Tuning a helical minibinder against a GyrI-like protein

The target was a GyrI-like domain-containing protein from Bacillaceae. Its binding site combined a helical face, carrying both charged and nonpolar residues, with a neighbouring loop rich in aromatic side chains.

Target sequence: MKHTIVERDAFQVAGIKKEISCDNEDKDIQLLWGEATKSGIADLLVQLNNGQINGLLAIYDNYNETQNTWDYWIATQFHGNVPDELSSFEVPPSRWVVFEVHGLIPEAIENVWKQIDSGWLPSNGYETADIASLEVYKEFYPYHSDSYSEIWVPIR

Starting binder, 68 residues: SLNKPSKKQKKKLRKILKELEKIKKPLNEVFDELAEDPGASDEAINEAVKLMTLVFSAMFITKEMIAA

Backbone model:
Amino acid sequence: MKHTIVERDAFQVAGIKKEISCDNEDKDIQLLWGEATKSGIADLLVQLNNGQINGLLAIYDNYNETQNTWDYWIATQFHGNVPDELSSFEVPPSRWVVFEVHGLIPEAIENVWKQIDSGWLPSNGYETADIASLEVYKEFYPYHSDSYSEIWVPIR
Amino acid sequence: SLNKPSKKQKKKLRKILKELEKIKKPLNEVFDELAEDPGASDEAINEAVKLMTLVFSAMFITKEMIAA
Repeated sequence: MKHTIVERDAFQVAGIKKEISCDNEDKDIQLLWGEATKSGIADLLVQLNNGQINGLLAIYDNYNETQNTWDYWIATQFHGNVPDELSSFEVPPSRWVVFEVHGLIPEAIENVWKQIDSGWLPSNGYETADIASLEVYKEFYPYHSDSYSEIWVPIR
Repeated sequence: SLNKPSKKQKKKLRKILKELEKIKKPLNEVFDELAEDPGASDEAINEAVKLMTLVFSAMFITKEMIAA
């Protein structure tokens, strides 16, 4: 898989959050993106973005092993005073494996996640850090065969 | 390295943006109906969200061209 290793200082994200079950993940995620688009939150996040990571972020954080749930965010990197309608948190400083994702969404993202989940990190000598993972959508029209997105996996 | 749109082209782009804005309401209604329908398939919801995302993207690009 095409990838790079980057290091980032801690950074703030702002967005909306929902606890999702891994059992109904696809539907819950699609509904949240629909709500973000309908409510104007997606527009707000695009306008707020002022960090080095450009675009909208899907963030997976706080896996709950007992409930099989994630905290899922639709967010952007933003430094400043966060509007009242948004939540925020700080992503800790970390090293990252940045995987290139090419092709139609959601299939291209799903295929890269399957390869990562098949043990790619330990096979390449990396250990996952216990912090959020990111999907980075730099393009706002990811429905063509040469669409580009990224998966950021934190490493120790 | 793209040329900036002319004043005349920006006027046409503002008309395009206005038409895209008009589409949002009926599209949001379709999404709401699917989201509230227990019988709606995951595929139907996904297709509606795709369409909403495409309209959003078209509006975003149009705004960027106007601002250039």

Nothing was tested at the bench, so every structure and outcome here is a computed prediction.

At the start, the binder's first helix laid Phe31 against target Leu31 and Gly34, while its Asn28 and Asp32 met target Lys38. The second helix ran from Ile45, on target Lys27 and Leu31, to Phe56, Ser57 and Phe60 around target Phe140. Each trial edited the binder, starting from the best design so far, and was judged against that design.

In trial 1, the modelled interface after Phe31→Ile/Asp32→Ser/Leu54→Ser/Lys63→Arg was plausibly far less stable. The edits removed the ring covering target Leu31 and Gly34, a salt bridge to target Lys38 and a leucine against target Tyr143. Lost nonpolar packing was a reasonable suspect, but the variant could not be placed reliably, so its contacts were unknown.

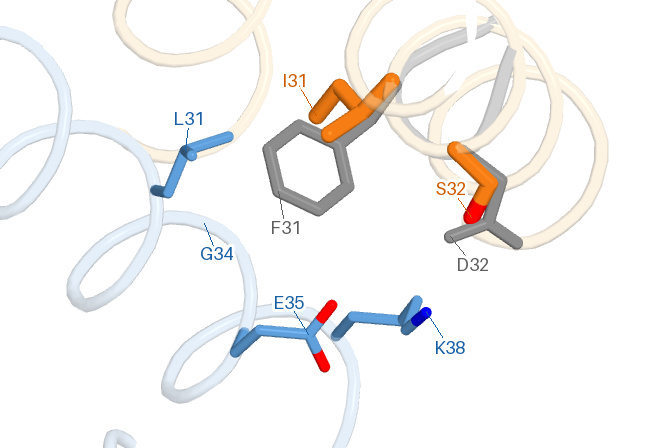
Phe31→Ile/Asp32→Ser overlaid on the earlier pose, with old side chains gray, new ones orange, and target Leu31, Gly34, Glu35 and Lys38 blue. These views use one predicted model apiece and draw its polar contacts as dashes; the discussion ignores those that don't recur across predictions.

For the Val49→Thr/Phe56→Tyr variant in trial 2, predicted binding deteriorated. Valine had rested on target Trp33 and Gly34, which the similarly sized but more polar threonine only grazed. The tyrosine lay against target Thr37 and Lys38, whereas phenylalanine had met Ala42, Asp43 and Phe140. Either added hydroxyl could have been responsible.

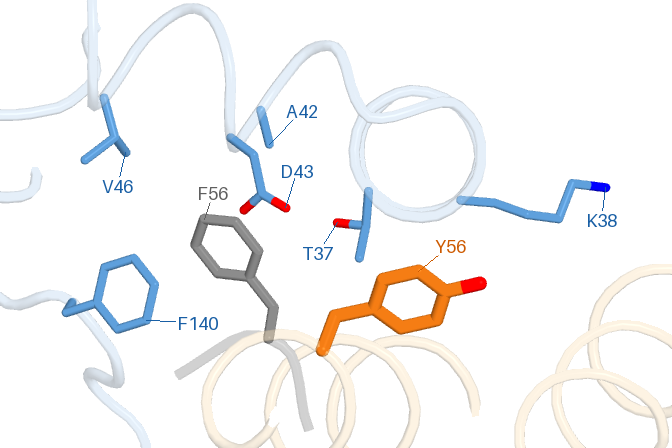
Phe56→Tyr with target Thr37, Lys38, Ala42, Asp43 and Phe140.

With Asn46→Leu/Ala48→Gln/Met52→Phe/Phe56→Gln in place, the trial 3 binder roughly matched the start in predicted binding. Leu46 reached target Pro106, Phe52 exchanged target Gly34 for Thr37, and Gln56 hydrogen-bonded to target Asp43, while Gln48 made no lasting contact. Binder Ser57, however, lost its hydrogen bond to the backbone of target Phe140. Gains and losses may have cancelled, and nothing was kept.

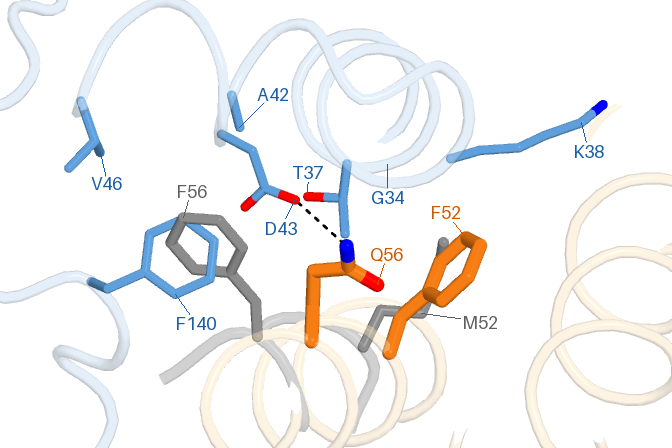
Met52→Phe/Phe56→Gln with target Gly34, Thr37, Lys38, Asp43 and Phe140.

Applied alone in trial 4, Asp32→Ser was predicted to be about neutral. Aspartate had formed a salt bridge with target Lys38 but also sat near the like-charged target Glu35. Serine hydrogen-bonded to the lysine instead, so it probably gave up an attraction and a repulsion together.

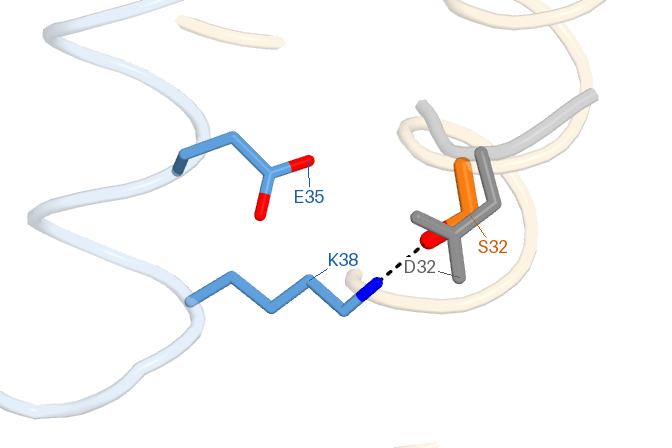
Asp32→Ser beside target Glu35 and Lys38.

In trial 5, the computed interface after Ile45→Val/Phe60→Tyr was plausibly as stable as before. Valine kept target Leu31 but lost Lys27, and tyrosine kept target Phe140 but lost Val46. Binder Ala40 and Asp42 picked up contacts with that lysine, perhaps compensating for the shorter side chain.

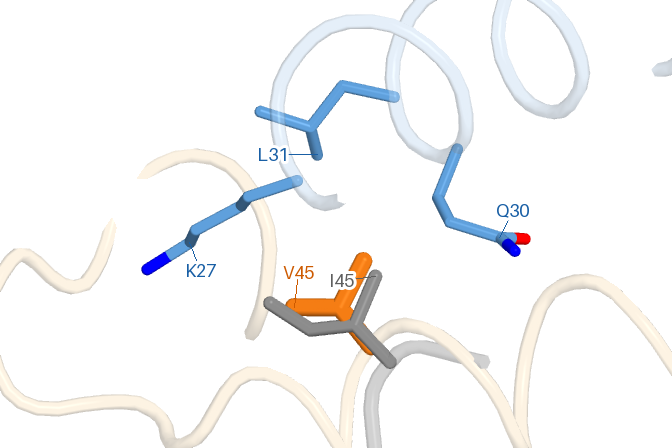
Ile45→Val with target Lys27, Gln30 and Leu31.

For the Lys63→Trp variant in trial 6, binding was expected to weaken. Lysine had only brushed target Asp43, and tryptophan found no steady partner, while binder Ser57 came away from target Tyr141. Removing a positive charge near an acidic residue may have cost something that the ring did not repay.

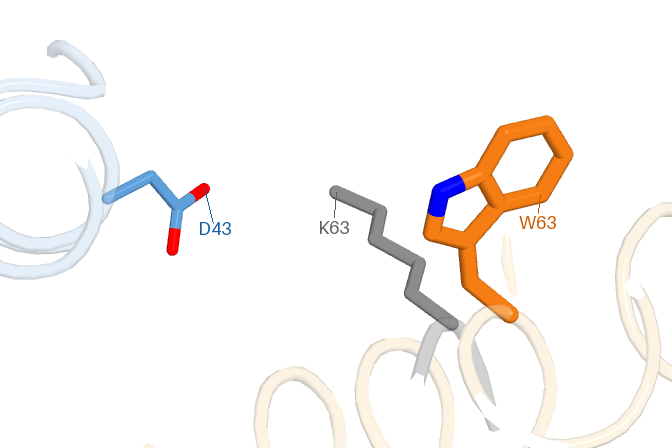
Lys63→Trp near target Asp43.

With Ile45→Leu/Leu54→Ile in trial 7, the binder was predicted to perform about as well as the start. Leu45 still lay on target Lys27 and Leu31, and Ile54 on target Tyr143, as suited swaps that preserved size and nonpolar character. A new salt bridge from binder Lys63 to target Asp43 brought no clear advantage.

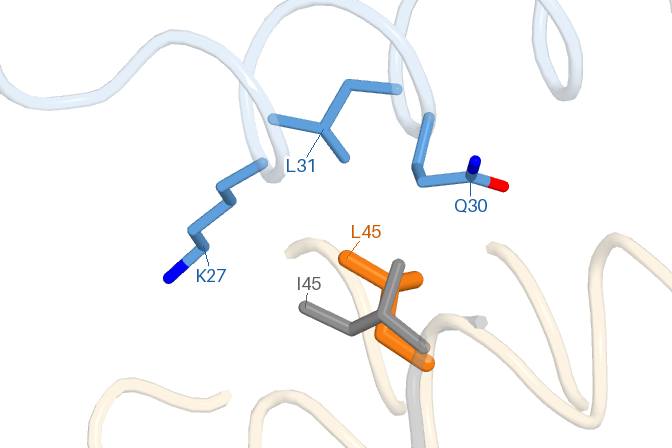
Ile45→Leu with target Lys27, Gln30 and Leu31.

In trial 8, Lys50→Ala/Leu54→Met was predicted to be roughly neutral. Both positions touched target Tyr143 before and after, suggesting that this contact did not require the lysine's length or charge. The starting binder remained the best design so far.

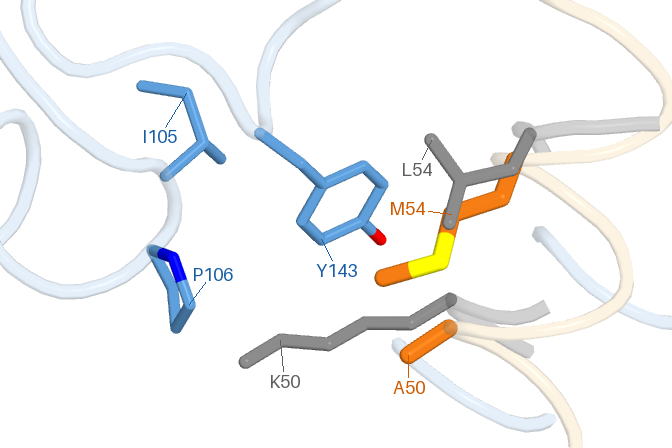
Lys50→Ala/Leu54→Met with target Ile105, Pro106 and Tyr143.

In trial 9, the modelled interface after Asn46→Leu alone was plausibly more stable. Asparagine had touched target Gln30, and leucine kept that contact while adding Pro106, whose nonpolar ring probably suited a hydrocarbon neighbour. Elsewhere, binder Thr53 gained target Tyr141 as Ser57 lost it, and binder Leu54 left target Tyr143. The edit was carried forward, and its benefit suggested that the accompanying edits had masked it in trial 3.

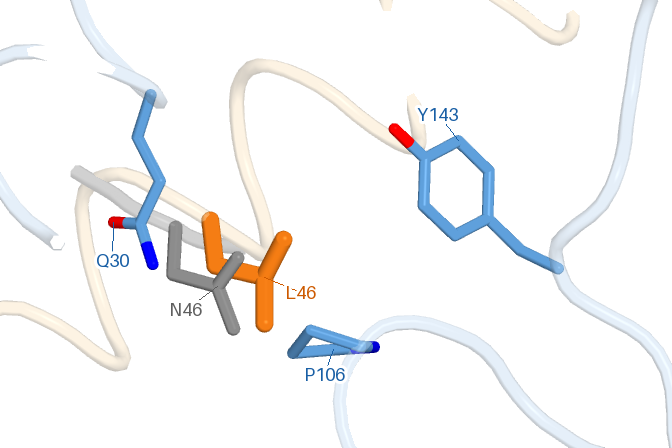
Asn46→Leu with target Gln30, Pro106 and Tyr143.

For the Phe31→Met/Ala35→Ile/Asp42→Leu/Phe56→Trp variant in trial 10, predicted binding declined. Trp56 spread over target Thr37, Ala42, Val46 and Phe140 and hydrogen-bonded to Asp43. Binder Leu42 removed a repulsion with target Asp26, and Ile35 made only glancing contacts. Met31, however, kept target Gly34 while losing Leu31 and Glu35. Losing the ring there may have outweighed the gains, though the contacts did not settle it.

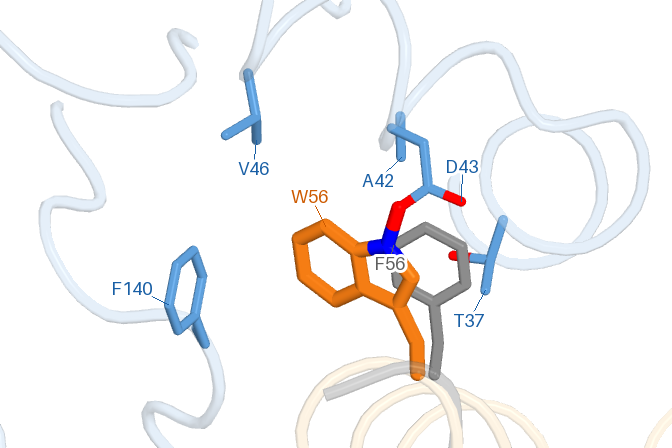
Phe56→Trp with target Thr37, Ala42, Asp43, Val46 and Phe140.

With Ile45→Trp/Phe56→Arg in trial 11, the binder fell far below the best design so far in predicted binding. No dependable bound arrangement emerged. Tryptophan may have been too bulky for the isoleucine's place against target Lys27 and Leu31, but this trial could not separate that from replacing the ring beside target Asp43.

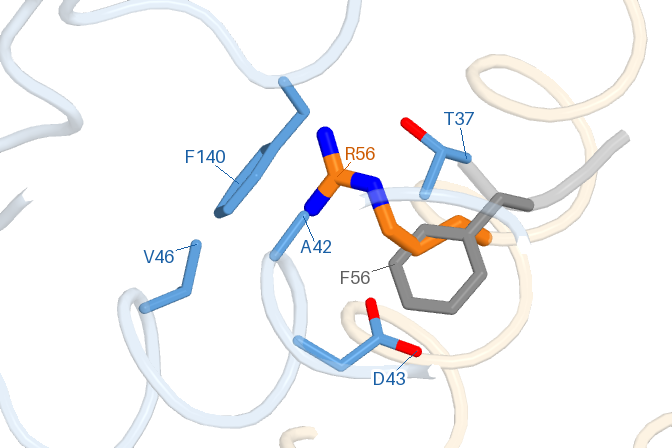
Phe56→Arg with target Thr37, Ala42, Asp43, Val46 and Phe140.

In trial 12, Pro38→Asn/Ile45→Glu/Leu46→Asn/Leu54→Ile was predicted to be strongly detrimental, and the binder's position became uncertain. The set removed the leucine that had reached target Pro106, put a charge where isoleucine had covered target Leu31, and took a rigid proline out of the binder's loop. Any of these could have contributed, whereas Ile54 had been tolerated in trial 7.

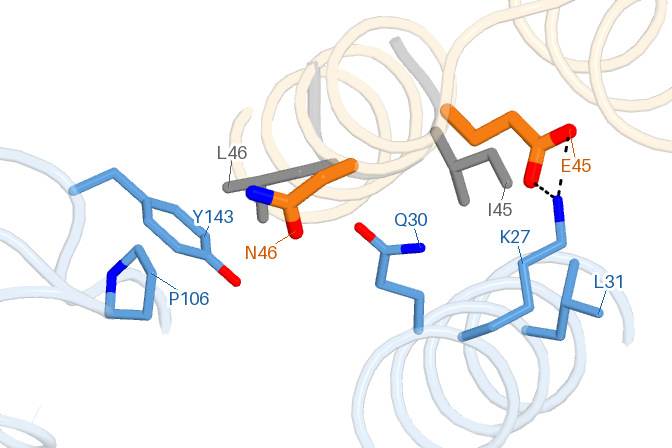
Ile45→Glu/Leu46→Asn with target Lys27, Gln30, Leu31 and Pro106.

In trial 13, the computed interface after Asp37→Leu/Ala40→Lys was about as stable as before. Both loop positions had lightly touched target Lys27. Afterwards binder Lys40 had no steady contact, while Ser41 and the backbones of Leu37 and Gly39 hydrogen-bonded to the target lysine. Such bonds compete with water, which may explain why they added little. The edits were not kept.

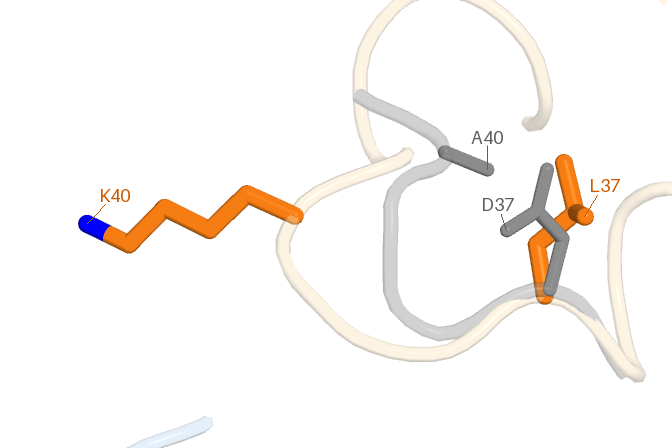
Asp37→Leu/Ala40→Lys, with no target residue near enough to be drawn.

For the Phe31→Val/Ala35→Val/Met52→Glu/Phe60→Met variant in trial 14, predicted binding deteriorated sharply, leaving no trustworthy complex to inspect. Binder Phe31 and Met52 had both covered target Gly34, and Phe60 had lain on target Val46 and Phe140. Glycine leaves room on a helix for a partner's large side chains, so shrinking one and charging another may have spoiled that fit.

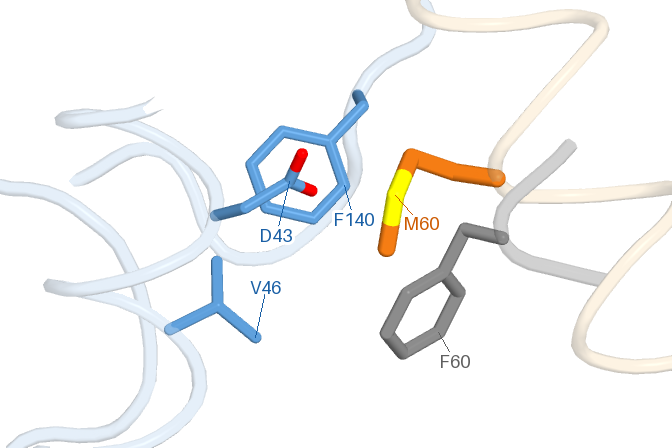
Phe60→Met with target Asp43, Val46 and Phe140.

With Asn28→Glu in trial 15, the binder was expected to roughly match the best design so far. Glutamate leaned on target Lys38 as asparagine had, forming no salt bridge despite its opposite charge. Binder Phe56 and Phe60 lost target Asp43 and Val46, respectively, and the edit was dropped.

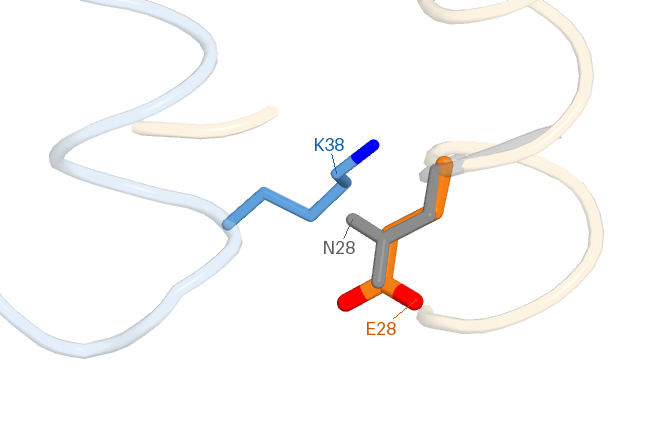
Asn28→Glu beside target Lys38.

In trial 16, Asp32→Asn/Ala35→Gly/Lys50→Gln/Thr53→Ala was predicted to be detrimental. Asn32 replaced the salt bridge to target Lys38 with a hydrogen bond, Gln50 stayed on target Tyr143, and Ala53 kept that tyrosine but lost target Tyr141. Since positions 32 and 50 had tolerated earlier edits, the likelier causes were reduced packing at 53 or glycine loosening the first helix.

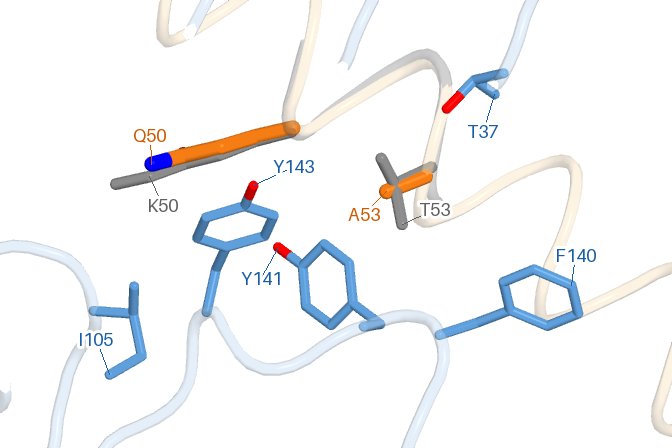
Lys50→Gln/Thr53→Ala with target Ile105, Phe140, Tyr141 and Tyr143.

In trial 17, the modelled interface after Lys24→Arg/Phe56→Arg was plausibly more stable. Phe56 had been touching only target Asp43. Arg56 formed a salt bridge with it, lay along target Thr37 and Phe140, and hydrogen-bonded to the latter's backbone. Position 24 went from no steady contact to skimming target Thr37 and Lys38. Arginine's long stem and charged tip seemed well suited to the mixed surface around position 56, although neither edit was tested alone. Both were kept, and the result cast suspicion on Trp45 in trial 11.

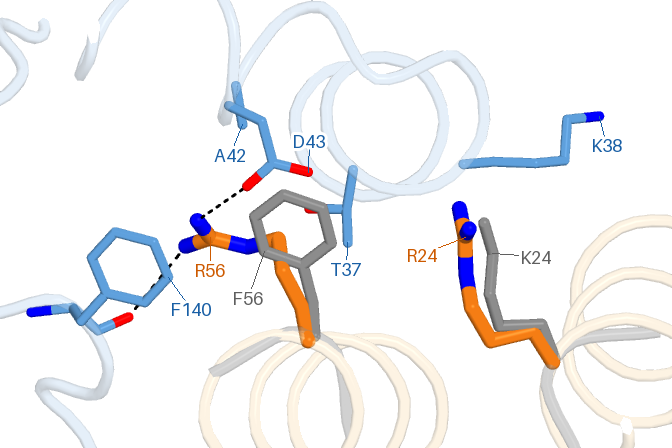
Lys24→Arg/Phe56→Arg with target Thr37, Lys38, Asp43 and Phe140.

For the Lys22→Glu/Pro26→Ala/Leu27→Ala/Asn28→Asp variant in trial 18, predicted binding improved, and all four edits were kept. Of these positions only 28 steadily touched the target, resting on Lys38 before and after. The backbones of binder Pro38 and Ala40 gained hydrogen bonds to target Lys27, yet Arg56 lost its salt bridge and its hydrogen bond to target Phe140. Replacing proline may have made the first helix more regular, but the contacts alone did not explain the gain.

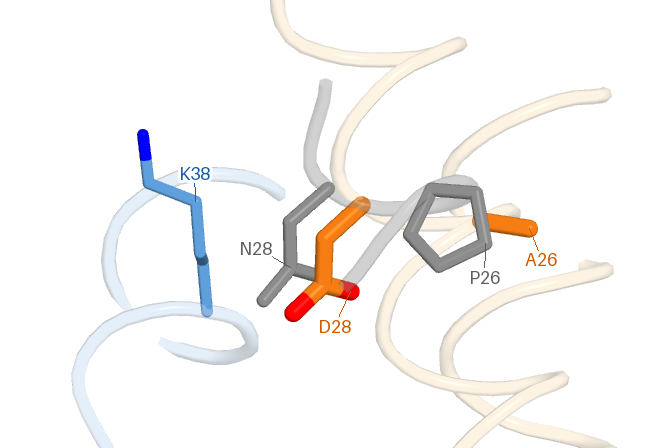
Pro26→Ala/Asn28→Asp with target Lys38.

The best design overall carried Lys22→Glu/Lys24→Arg/Pro26→Ala/Leu27→Ala/Asn28→Asp/Asn46→Leu/Phe56→Arg. It was predicted to bind far better than the start, with a confidently modelled interface.

Final sequence: SLNKPSKKQKKKLRKILKELEEIRKAADEVFDELAEDPGASDEAILEAVKLMTLVRSAMFITKEMIAA

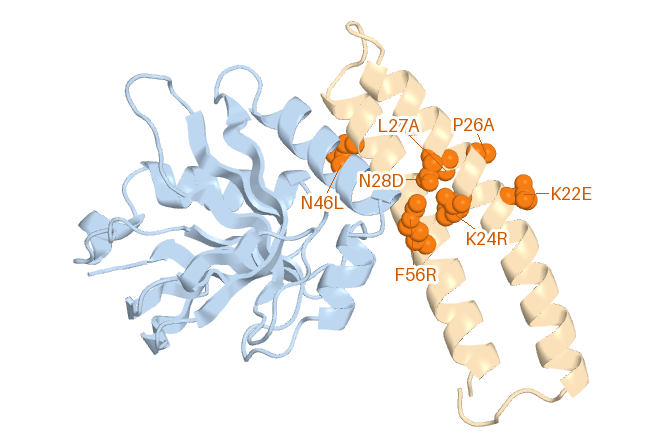
The final complex, with the target pale blue, the binder pale orange and side chains that differ from the start as orange spheres.

Along the target's helix, the predictions favored nonpolar cover: binder Phe31 over target Leu31 and Gly34, a medium aliphatic residue at binder position 45, and Val49 and Met52 around the same glycine. Leucine at 46, reaching target Pro106, was the only gain isolated to one edit. Binder Thr53, Leu54 and Ser57 met target Phe140 and Tyr141 in the aromatic loop, and position 54 tolerated other nonpolar side chains.

Around that core, the predictions favored Arg56 against target Thr37 and Phe140, ending with a hydrogen bond to the threonine's backbone, and a first helix without Pro26, though both arrived with other edits. Binder positions 28 and 32 accepted acidic or neutral polar residues beside target Lys38. The predictions disfavored tryptophan at 63 and, on the weaker evidence of combined edits, replacing Phe31, putting a large ring or a charge at 45, making 49 or 52 polar, and trimming 35 or 53.